Side-chain changes in a minibinder modelled against a Maritalea 8-oxo-dGTP diphosphatase

The target is an 8-oxo-dGTP diphosphatase from Maritalea, possibly a single domain of the full protein. All structures and binding effects described here are computed, and none should be taken as an experimental finding.

Target sequence: MSNSVNVVSAALFDGDNVLLVQRKHPPFQHYWSLPGGHMQPDESAKDAIQREILEETGLSVSQFHEVQQHASAGYTLQVFVAHADIAKAQALDDAAAVQIASLHDVPDLTYTPDLWTIIRAAHQRLTEL

Starting binder, 63 residues: HMTEKEKEELVIKLNDETYEKIVEMLKNSGGFSKSEKVEKQEAIHEQFKKRVKELLLEEFAIP

Predicted complex (target, then binder):
């Protein structure tokens, strides 16, 4: 219950380019992060990430792979990775903006804590499939 | 004794201050490599995490 996954996010790649969303609301307002959100009751983590990606970016993505879990106060996050046609992404719902960033350019952004470590792990996971 | 709402507001304020520190660091980072930028941003993130932990511990330890 308290240790179960209740938040999901995904690193969506096209090659070395990853899709980022700019957070619209606190906490971490204005930071760049991965698209994602809270799971609904009785929703699997894979169904949740598919729904959240569609709602936030307009992308329909279905082949997610698990990367890692990250626990914080009150939340357990499951991170996923997938290949996607990220050029079609839109900033919808709670995202203030989207951008496609090369891995080399992510260090130039103001991003949420742990994002860089997560993105590297996700990219490695995807290349090893 | 802080309410949960007051704790959330304090964390948001600390996060906003942290954001400004990162923006300022990047603004002044013309001589930094990509790895140096990552290292400095991560150090600022760790300061934020430490401050949040200290504030929560201080509240719970009030005599």
């Amino acid at each position: 219950m308290s240790n179960s996954v209740n938040v999901v996010s995904a690193a969506l790649f096209d090659g070395d380019n990853v899709l980022l969303v700019q957070r619209k609301h606190p906490p971490f307002q204005h930071y760049w992060s991965l698209p994602g959100g809270h799971m609904q009751p009785d929703e699997s983590a894979k169904d949740a990430i598919q729904r959240e990606i569609l709602e936030e970016t307009g992308l329909s993505v279905s082949q997610f792979h698990e990367v890692q879990q990250h626990a914080s106060a009150g939340y357990t996050l499951q991170v996923f990775v997938a290949h996607a046609d990220i050029a079609k992404a839109q900033a919808l719902d709670d995202a203030a903006a989207v951008q496609i960033a090369s891995l080399h350019d992510v260090p130039d952004l103001t991003y949420t804590p742990d994002l860089w470590t997560i993105i590297r792990a996700a990219h490695q996971r995807l290349t090893e499939l | 004794h802080m309410t949960e709402k007051e704790k959330e507001e304090l964390v948001i304020k600390l996060n906003d201050e942290t954001y400004e520190k990162i923006v300022e660091m990047l603004k002044n980072s013309g001589g930094f490599s990509k790895s140096e930028k990552v290292e400095k941003q991560e150090a600022i993130h760790e300061q934020f995490k430490k401050r949040v932990k200290e504030l929560l511990l201080e509240e719970f330890a009030i005599p």

The site centres on two stretches of the target: P26 to Y31, rich in proline and aromatic rings, and H104 to T117, which mixes nonpolar side chains with the acidic D105, D108 and D114. The binder's first helix lies along the former and reaches L109 and T110, while its second helix mainly follows the latter. Below, changed positions belong to the binder and their partners to the target.

Once T3S+F60Y is made, the predicted interaction with the target is strengthened. Position 3, in the binder's N-terminal loop, has no steady contact before or after. In the C-terminal loop, F60 likewise has none, whereas Y60 rests against target F28 and P113 and forms a backbone hydrogen bond to S72. Binder I62 also gains a backbone hydrogen bond to Y75. A better-seated tail could explain the gain, but this mutant cannot separate the two changes. Both are carried forward.

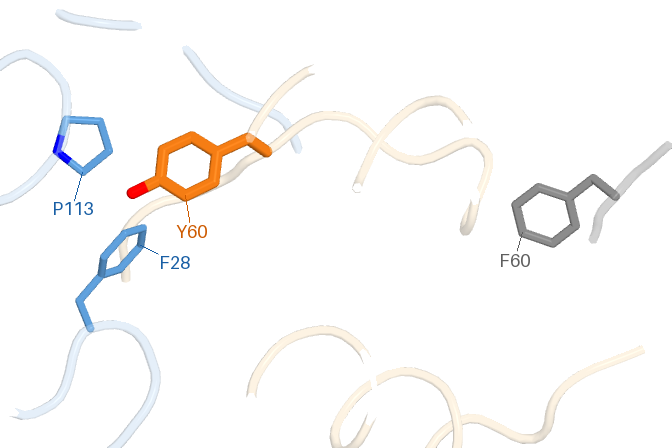
F60Y near target F28 and P113, with the old binder laid onto the new pose; the old side chain is gray, the new one orange and the target's residues blue. These views use one predicted model apiece and draw its polar contacts as dashes; the text goes by what most predictions agree on, which may be fewer bonds.

Judged against the best design so far, the F32Y mutant's modelled hold on the target is neither firmer nor looser. Neither ring makes steady contact from this loop between the helices, so the added hydroxyl has no evident partner on the target. F32 stays.

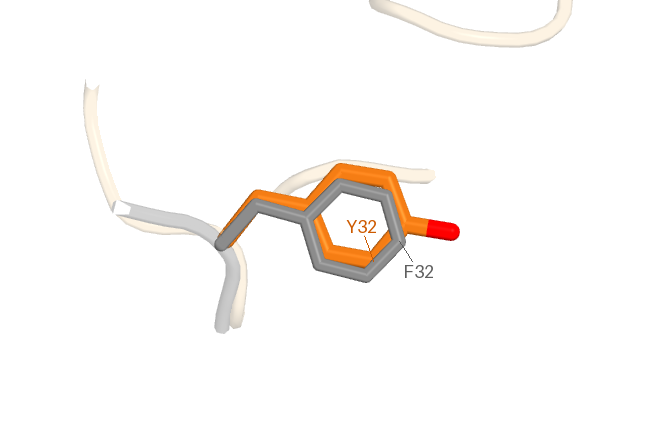
F32Y, with no target residue close enough to be drawn.

I22E is evaluated next, and its predicted effect on binding is unfavorable. In the first helix, I22 sits against target T110. Glutamate still touches T110, and also touches and hydrogen bonds to Y31, but binder N15 loses its backbone bond to Y31 and binder Q41 its bond to the Y111 backbone. The new polar contacts may not repay the cost of drawing a polar group out of water. I22 is retained.

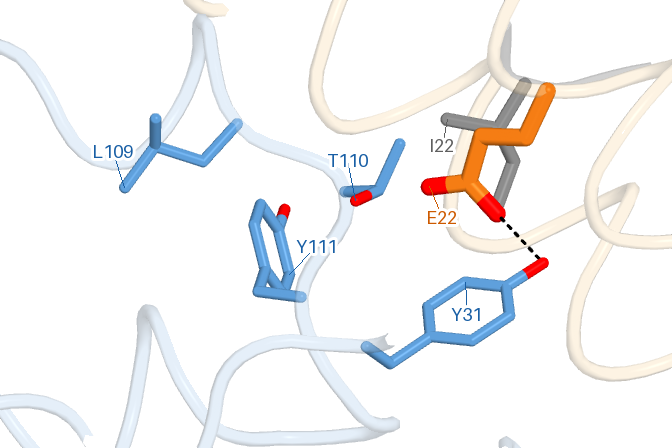
I22E beside target Y31, L109, T110 and Y111.

With K34H, the model suggests that the binder may well bind the target less avidly. K34, in the second helix, lies against target H104 and P107 and forms a salt bridge with D108. Histidine keeps the P107 contact and hydrogen bonds to D108 and the H104 backbone. Being mostly uncharged, however, it is probably a poorer match for this acidic patch, and it is not kept.

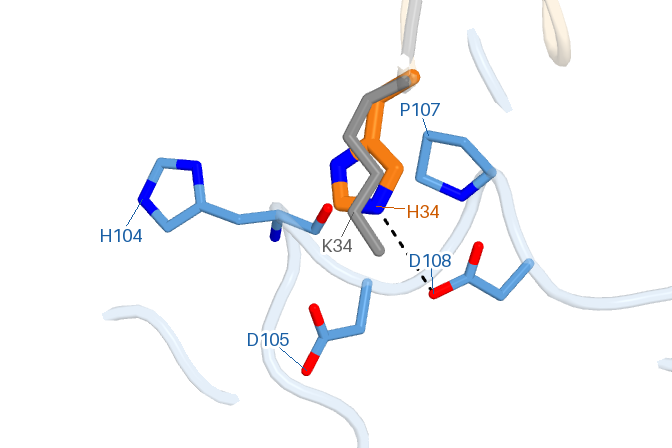
K34H beside target H104, D105, P107 and D108.

When L26V is introduced, predicted binding is weakened. L26, in the first helix, leans on target D108, while the shorter valine only grazes D108 and T110. The position seems to need leucine's reach, and valine is also less suited to a helix. L26 stays.

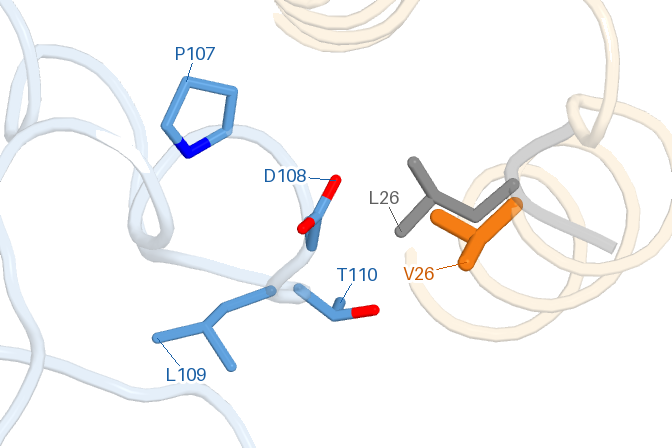
L26V beside target P107, D108, L109 and T110.

In the model, the P63A mutant performs on par with the best design so far. The terminal proline only brushes target V7, R23, P27, H38 and Y75, and alanine makes no steady contact. Binder Y60 also leaves F28 and P113 without evident cost, suggesting that these tail contacts contribute little. The change is not adopted.

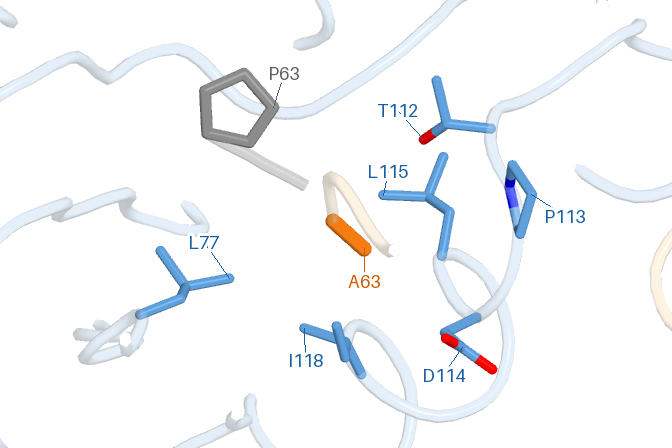
P63A near target T112, P113, D114 and L115, with the old binder laid onto the new pose.

Once K34E is made, the predicted interaction is severely undermined. The model cannot place this mutant on the target with confidence, so no new contacts can be described. Replacing the lysine that pairs with target D108 by a negative charge would be expected to turn attraction into repulsion, with D105 also nearby. K34 is retained.

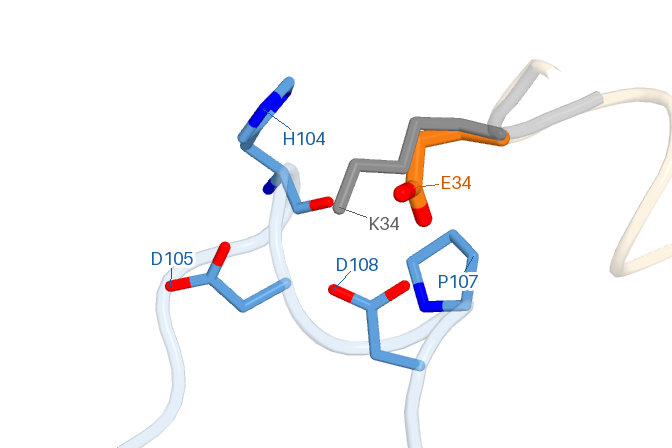
K34E near target H104, D105, P107 and D108, with the mutant laid onto the earlier design's pose.

Compared with the best design so far, the I22Q mutant's computed hold is much looser. Glutamine touches and hydrogen bonds to target Y31 but gives up isoleucine's contact with T110, and binder N15 again loses its backbone bond to Y31. Since a neutral amide fares even worse than glutamate, charge alone cannot be the difficulty. The likelier reading is that this spot prefers a nonpolar side chain, and I22 stays.

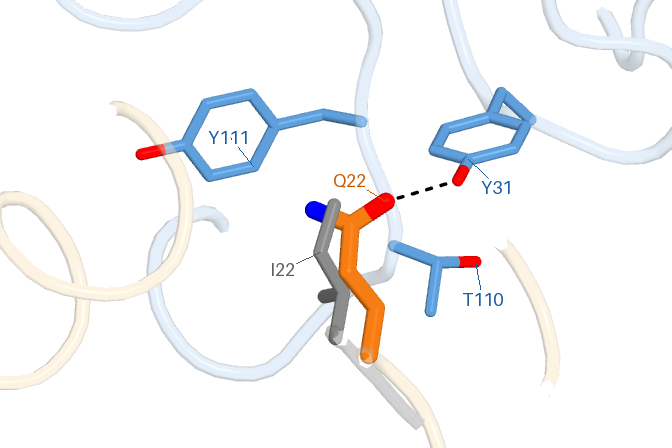
I22Q beside target Y31, T110 and Y111.

For H45Y+Y60L, the predicted effect on binding is strongly unfavorable. H45, in the second helix, nestles against target Y111 and P113 and hydrogen bonds to the Y111 backbone. The longer tyrosine keeps only the P113 contact, and L60 keeps none of the contacts of Y60. Binder F48 also leaves F28, K49 loses its salt bridge to D114, and I62 its bond to Y75. Tyrosine may fit poorly where histidine reaches the backbone, but the loss cannot be assigned to either change alone. Neither is kept.

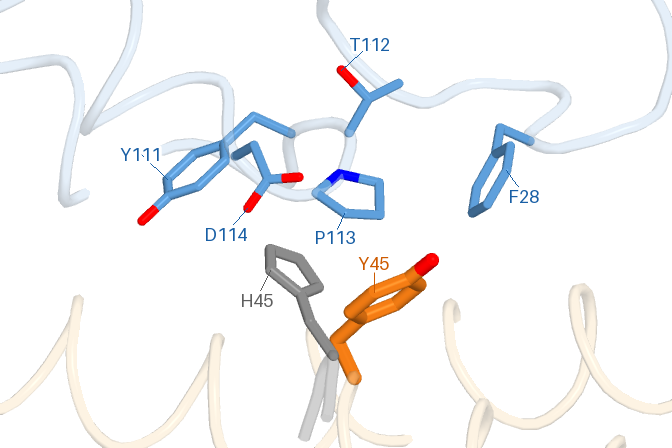
H45Y beside target F28, Y111, T112, P113 and D114.

With Q41K+E42L, the binder may well bind less avidly, according to the model. Q41, in the second helix, lies against target Y111 and hydrogen bonds to the backbone of L109 and Y111. Lysine still touches Y111, but its backbone partners are P107 and L109. An amide can both donate and accept hydrogen bonds, whereas lysine only donates, which may matter here. E42 only skims Y111, W116 and T117, and leucine finds no steady contact. The two effects are not separated, and both changes are dropped.

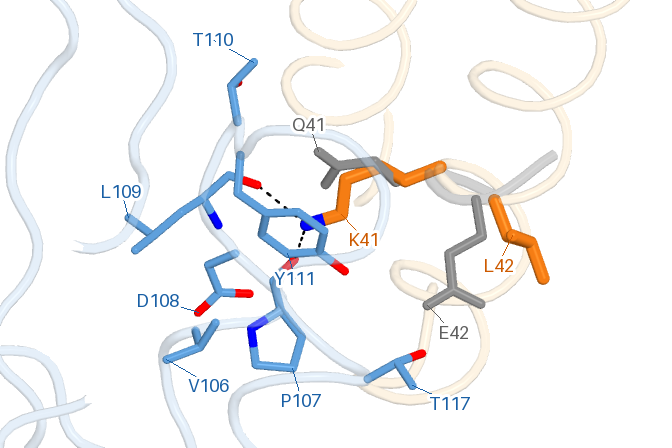
Q41K+E42L beside target P107, L109, Y111 and T117.

When I12V is introduced, predicted binding is left essentially unchanged. Both side chains meet target P26 from the first helix, so the smaller branched residue appears sufficient to cover the proline ring. With nothing gained, I12 stays.

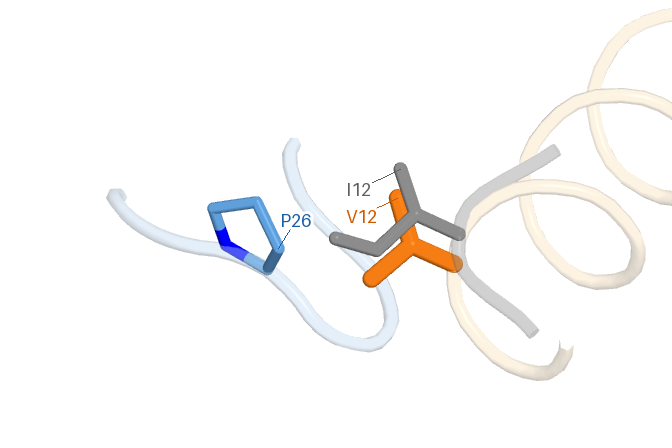
I12V beside target P26.

The V38M+E42W mutant is computed to perform far worse than the best design so far. Methionine touches target P107 and W116, just as valine does from the second helix, and tryptophan makes no steady contact in place of the glancing ones of E42. Binder N15 loses its backbone bond to Y31, and Y60 leaves P113. Added bulk may disturb the seating of the helix, but the contacts explain neither the size of the loss nor which change causes it. Neither is carried forward.

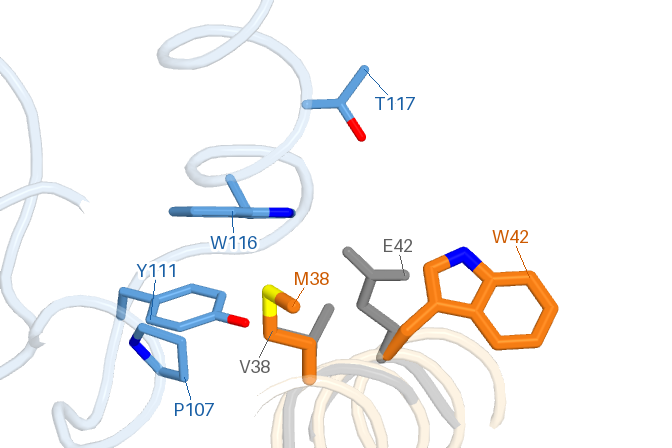
V38M+E42W beside target P107, Y111, W116 and T117.

Once Q41R is made, the modelled interaction is badly undermined, and no reliable bound arrangement emerges. Arginine is longer than glutamine and, like lysine, cannot accept a hydrogen bond, so it probably cannot reproduce the fit to the backbone of target L109 and Y111. This single change shows that position 41 is sensitive in its own right. Q41 is retained.

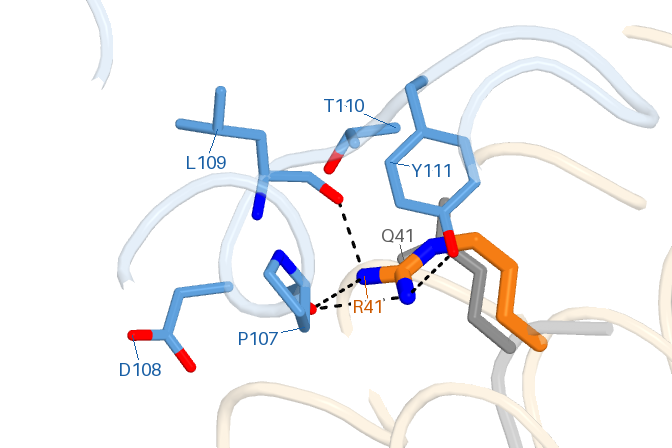
Q41R beside target P107, D108, L109, T110 and Y111.

Judged against the best design so far, the K34P mutant's predicted hold is looser. Proline keeps the contact with target P107 but loses both H104 and the salt bridge to D108. The series at this position fits a preference for positive charge: histidine and proline each cost something, and glutamate costs much more. K34 stays.

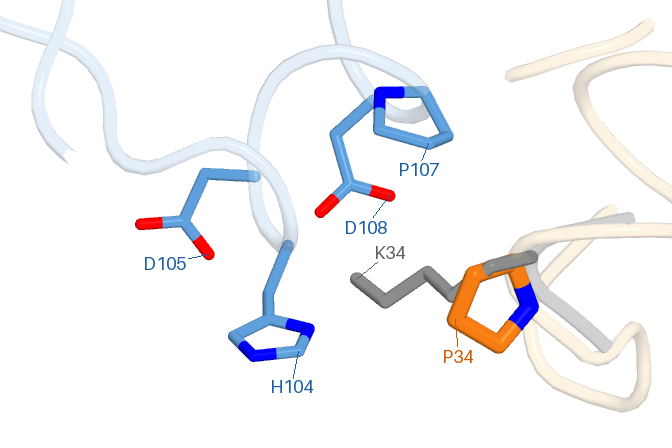
K34P beside target H104, D105, P107 and D108.

Y60F, which restores the starting residue, is predicted to be neutral for binding. Phenylalanine gives up the contacts with target F28, P113 and S72, and binder I62 loses its bond to Y75, while binder N15 gains a hydrogen bond to Y31. The earlier gain from T3S+F60Y therefore cannot simply be credited to tyrosine, and no contact points to S3 either. Y60 remains in place.

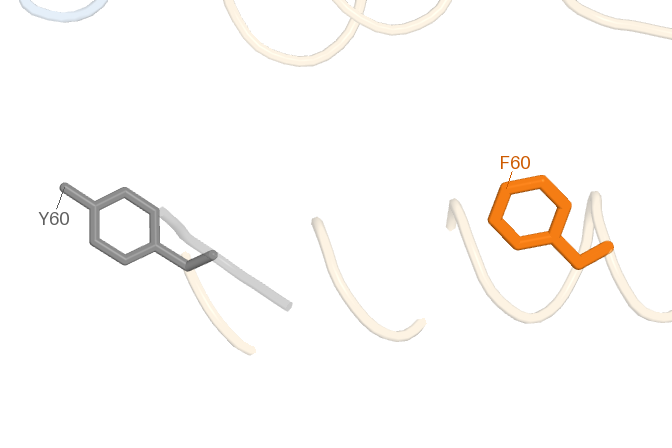
Y60F, with the old binder laid onto the new pose and no target residue close enough to be drawn.

With Y60W, the binder may well bind just as before, by the model's estimate. Tryptophan rests against target P27 and F28, where tyrosine meets F28, P113 and S72. Phenylalanine, tyrosine and tryptophan thus fare alike despite different contacts, as might be expected of a loosely held loop. The change is not adopted.

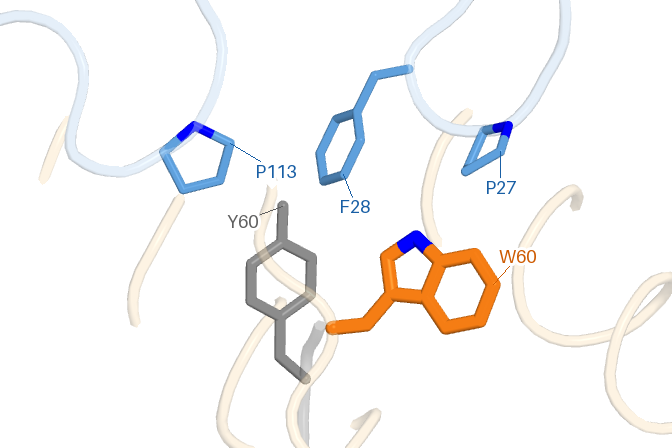
Y60W beside target P27, F28 and P113.

When L56N is introduced, predicted binding is improved. Neither residue makes steady contact from this position in the C-terminal loop. Elsewhere, binder I62 settles against target Y75, Y60 leaves F28 and P113, and N15 trades its backbone hydrogen bond to Y31 for one from its side chain. Asparagine may alter the path of the tail, but the contacts give no direct explanation. L56N is carried forward.

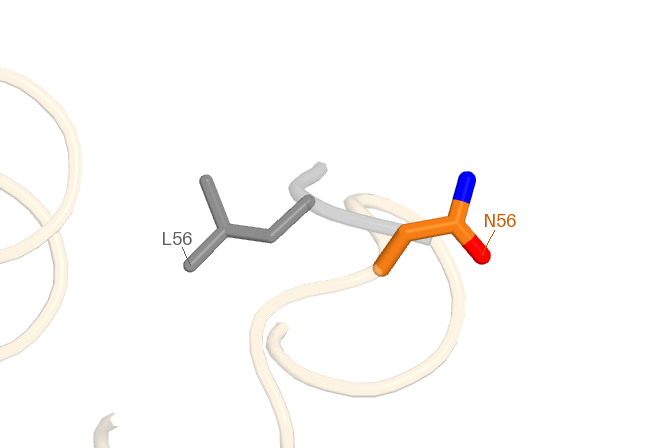
L56N, with the old binder laid onto the new pose and no target residue close enough to be drawn.

In the model, the N15A mutant performs better than the best design so far, which now includes L56N. In the first helix, N15 touches target F28 and Y31 and hydrogen bonds to Y31 and the P27 backbone. Alanine keeps the F28 contact and restores the backbone bond to Y31, and binder I12 now reaches P27 as well as P26. A small, helix-favoring residue may let the helix sit more snugly on these rings, outweighing the lost side-chain bonds. N15A is kept.

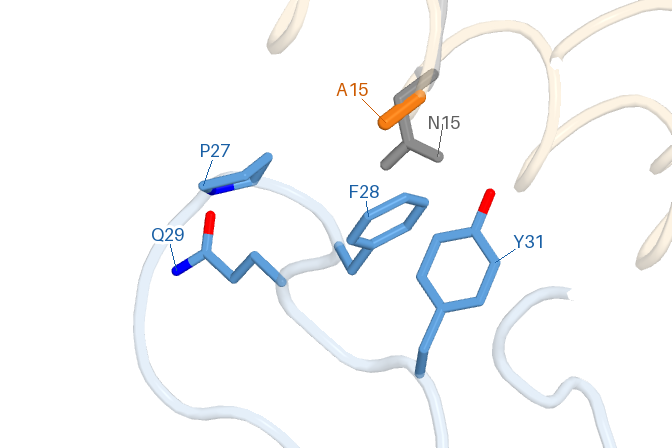
N15A beside target P27, F28, Q29 and Y31.

The best design overall is T3S+N15A+L56N+F60Y. It is predicted to bind far better than the starting binder, and its interface is modelled with confidence.

Final binder: HMSEKEKEELVIKLADETYEKIVEMLKNSGGFSKSEKVEKQEAIHEQFKKRVKELNLEEYAIP

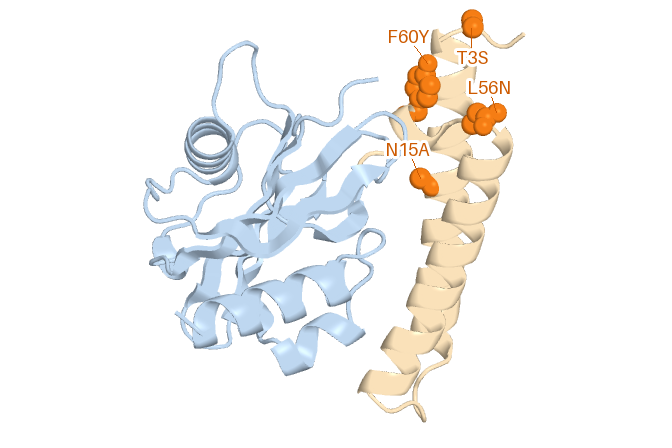
The whole final complex, with the target pale blue, the binder pale orange and the side chains that differ from the start as orange spheres.

Along the first helix, the predictions favor largely nonpolar contact: isoleucine or valine at 12 against target P26, alanine at 15 against F28, isoleucine at 22 against T110, and leucine over valine at 26. Binder Y19, never varied, covers H30, Y31 and T110.

Along the second helix, they favor lysine at 34 facing target D105 and D108, and glutamine at 41 bonding to the backbone of L109 and Y111. Binder V38 against P107 and W116, and H45 against Y111 and P113, are best left in place, though each is changed only in a double mutant. The untested K37 and K49 pair with D108 and D114, and F48 meets F28. The tail reaches V7, S72, A73, Y75 and T112 and is more tolerant, favoring asparagine at 56 and accepting phenylalanine, tyrosine or tryptophan at 60.

The predictions argue against polar residues at 22, loss or reversal of the charge at 34, arginine at 41, and added bulk at 38 and 42 together. A new hydrogen bond is not in itself a sign of better predicted binding to this target.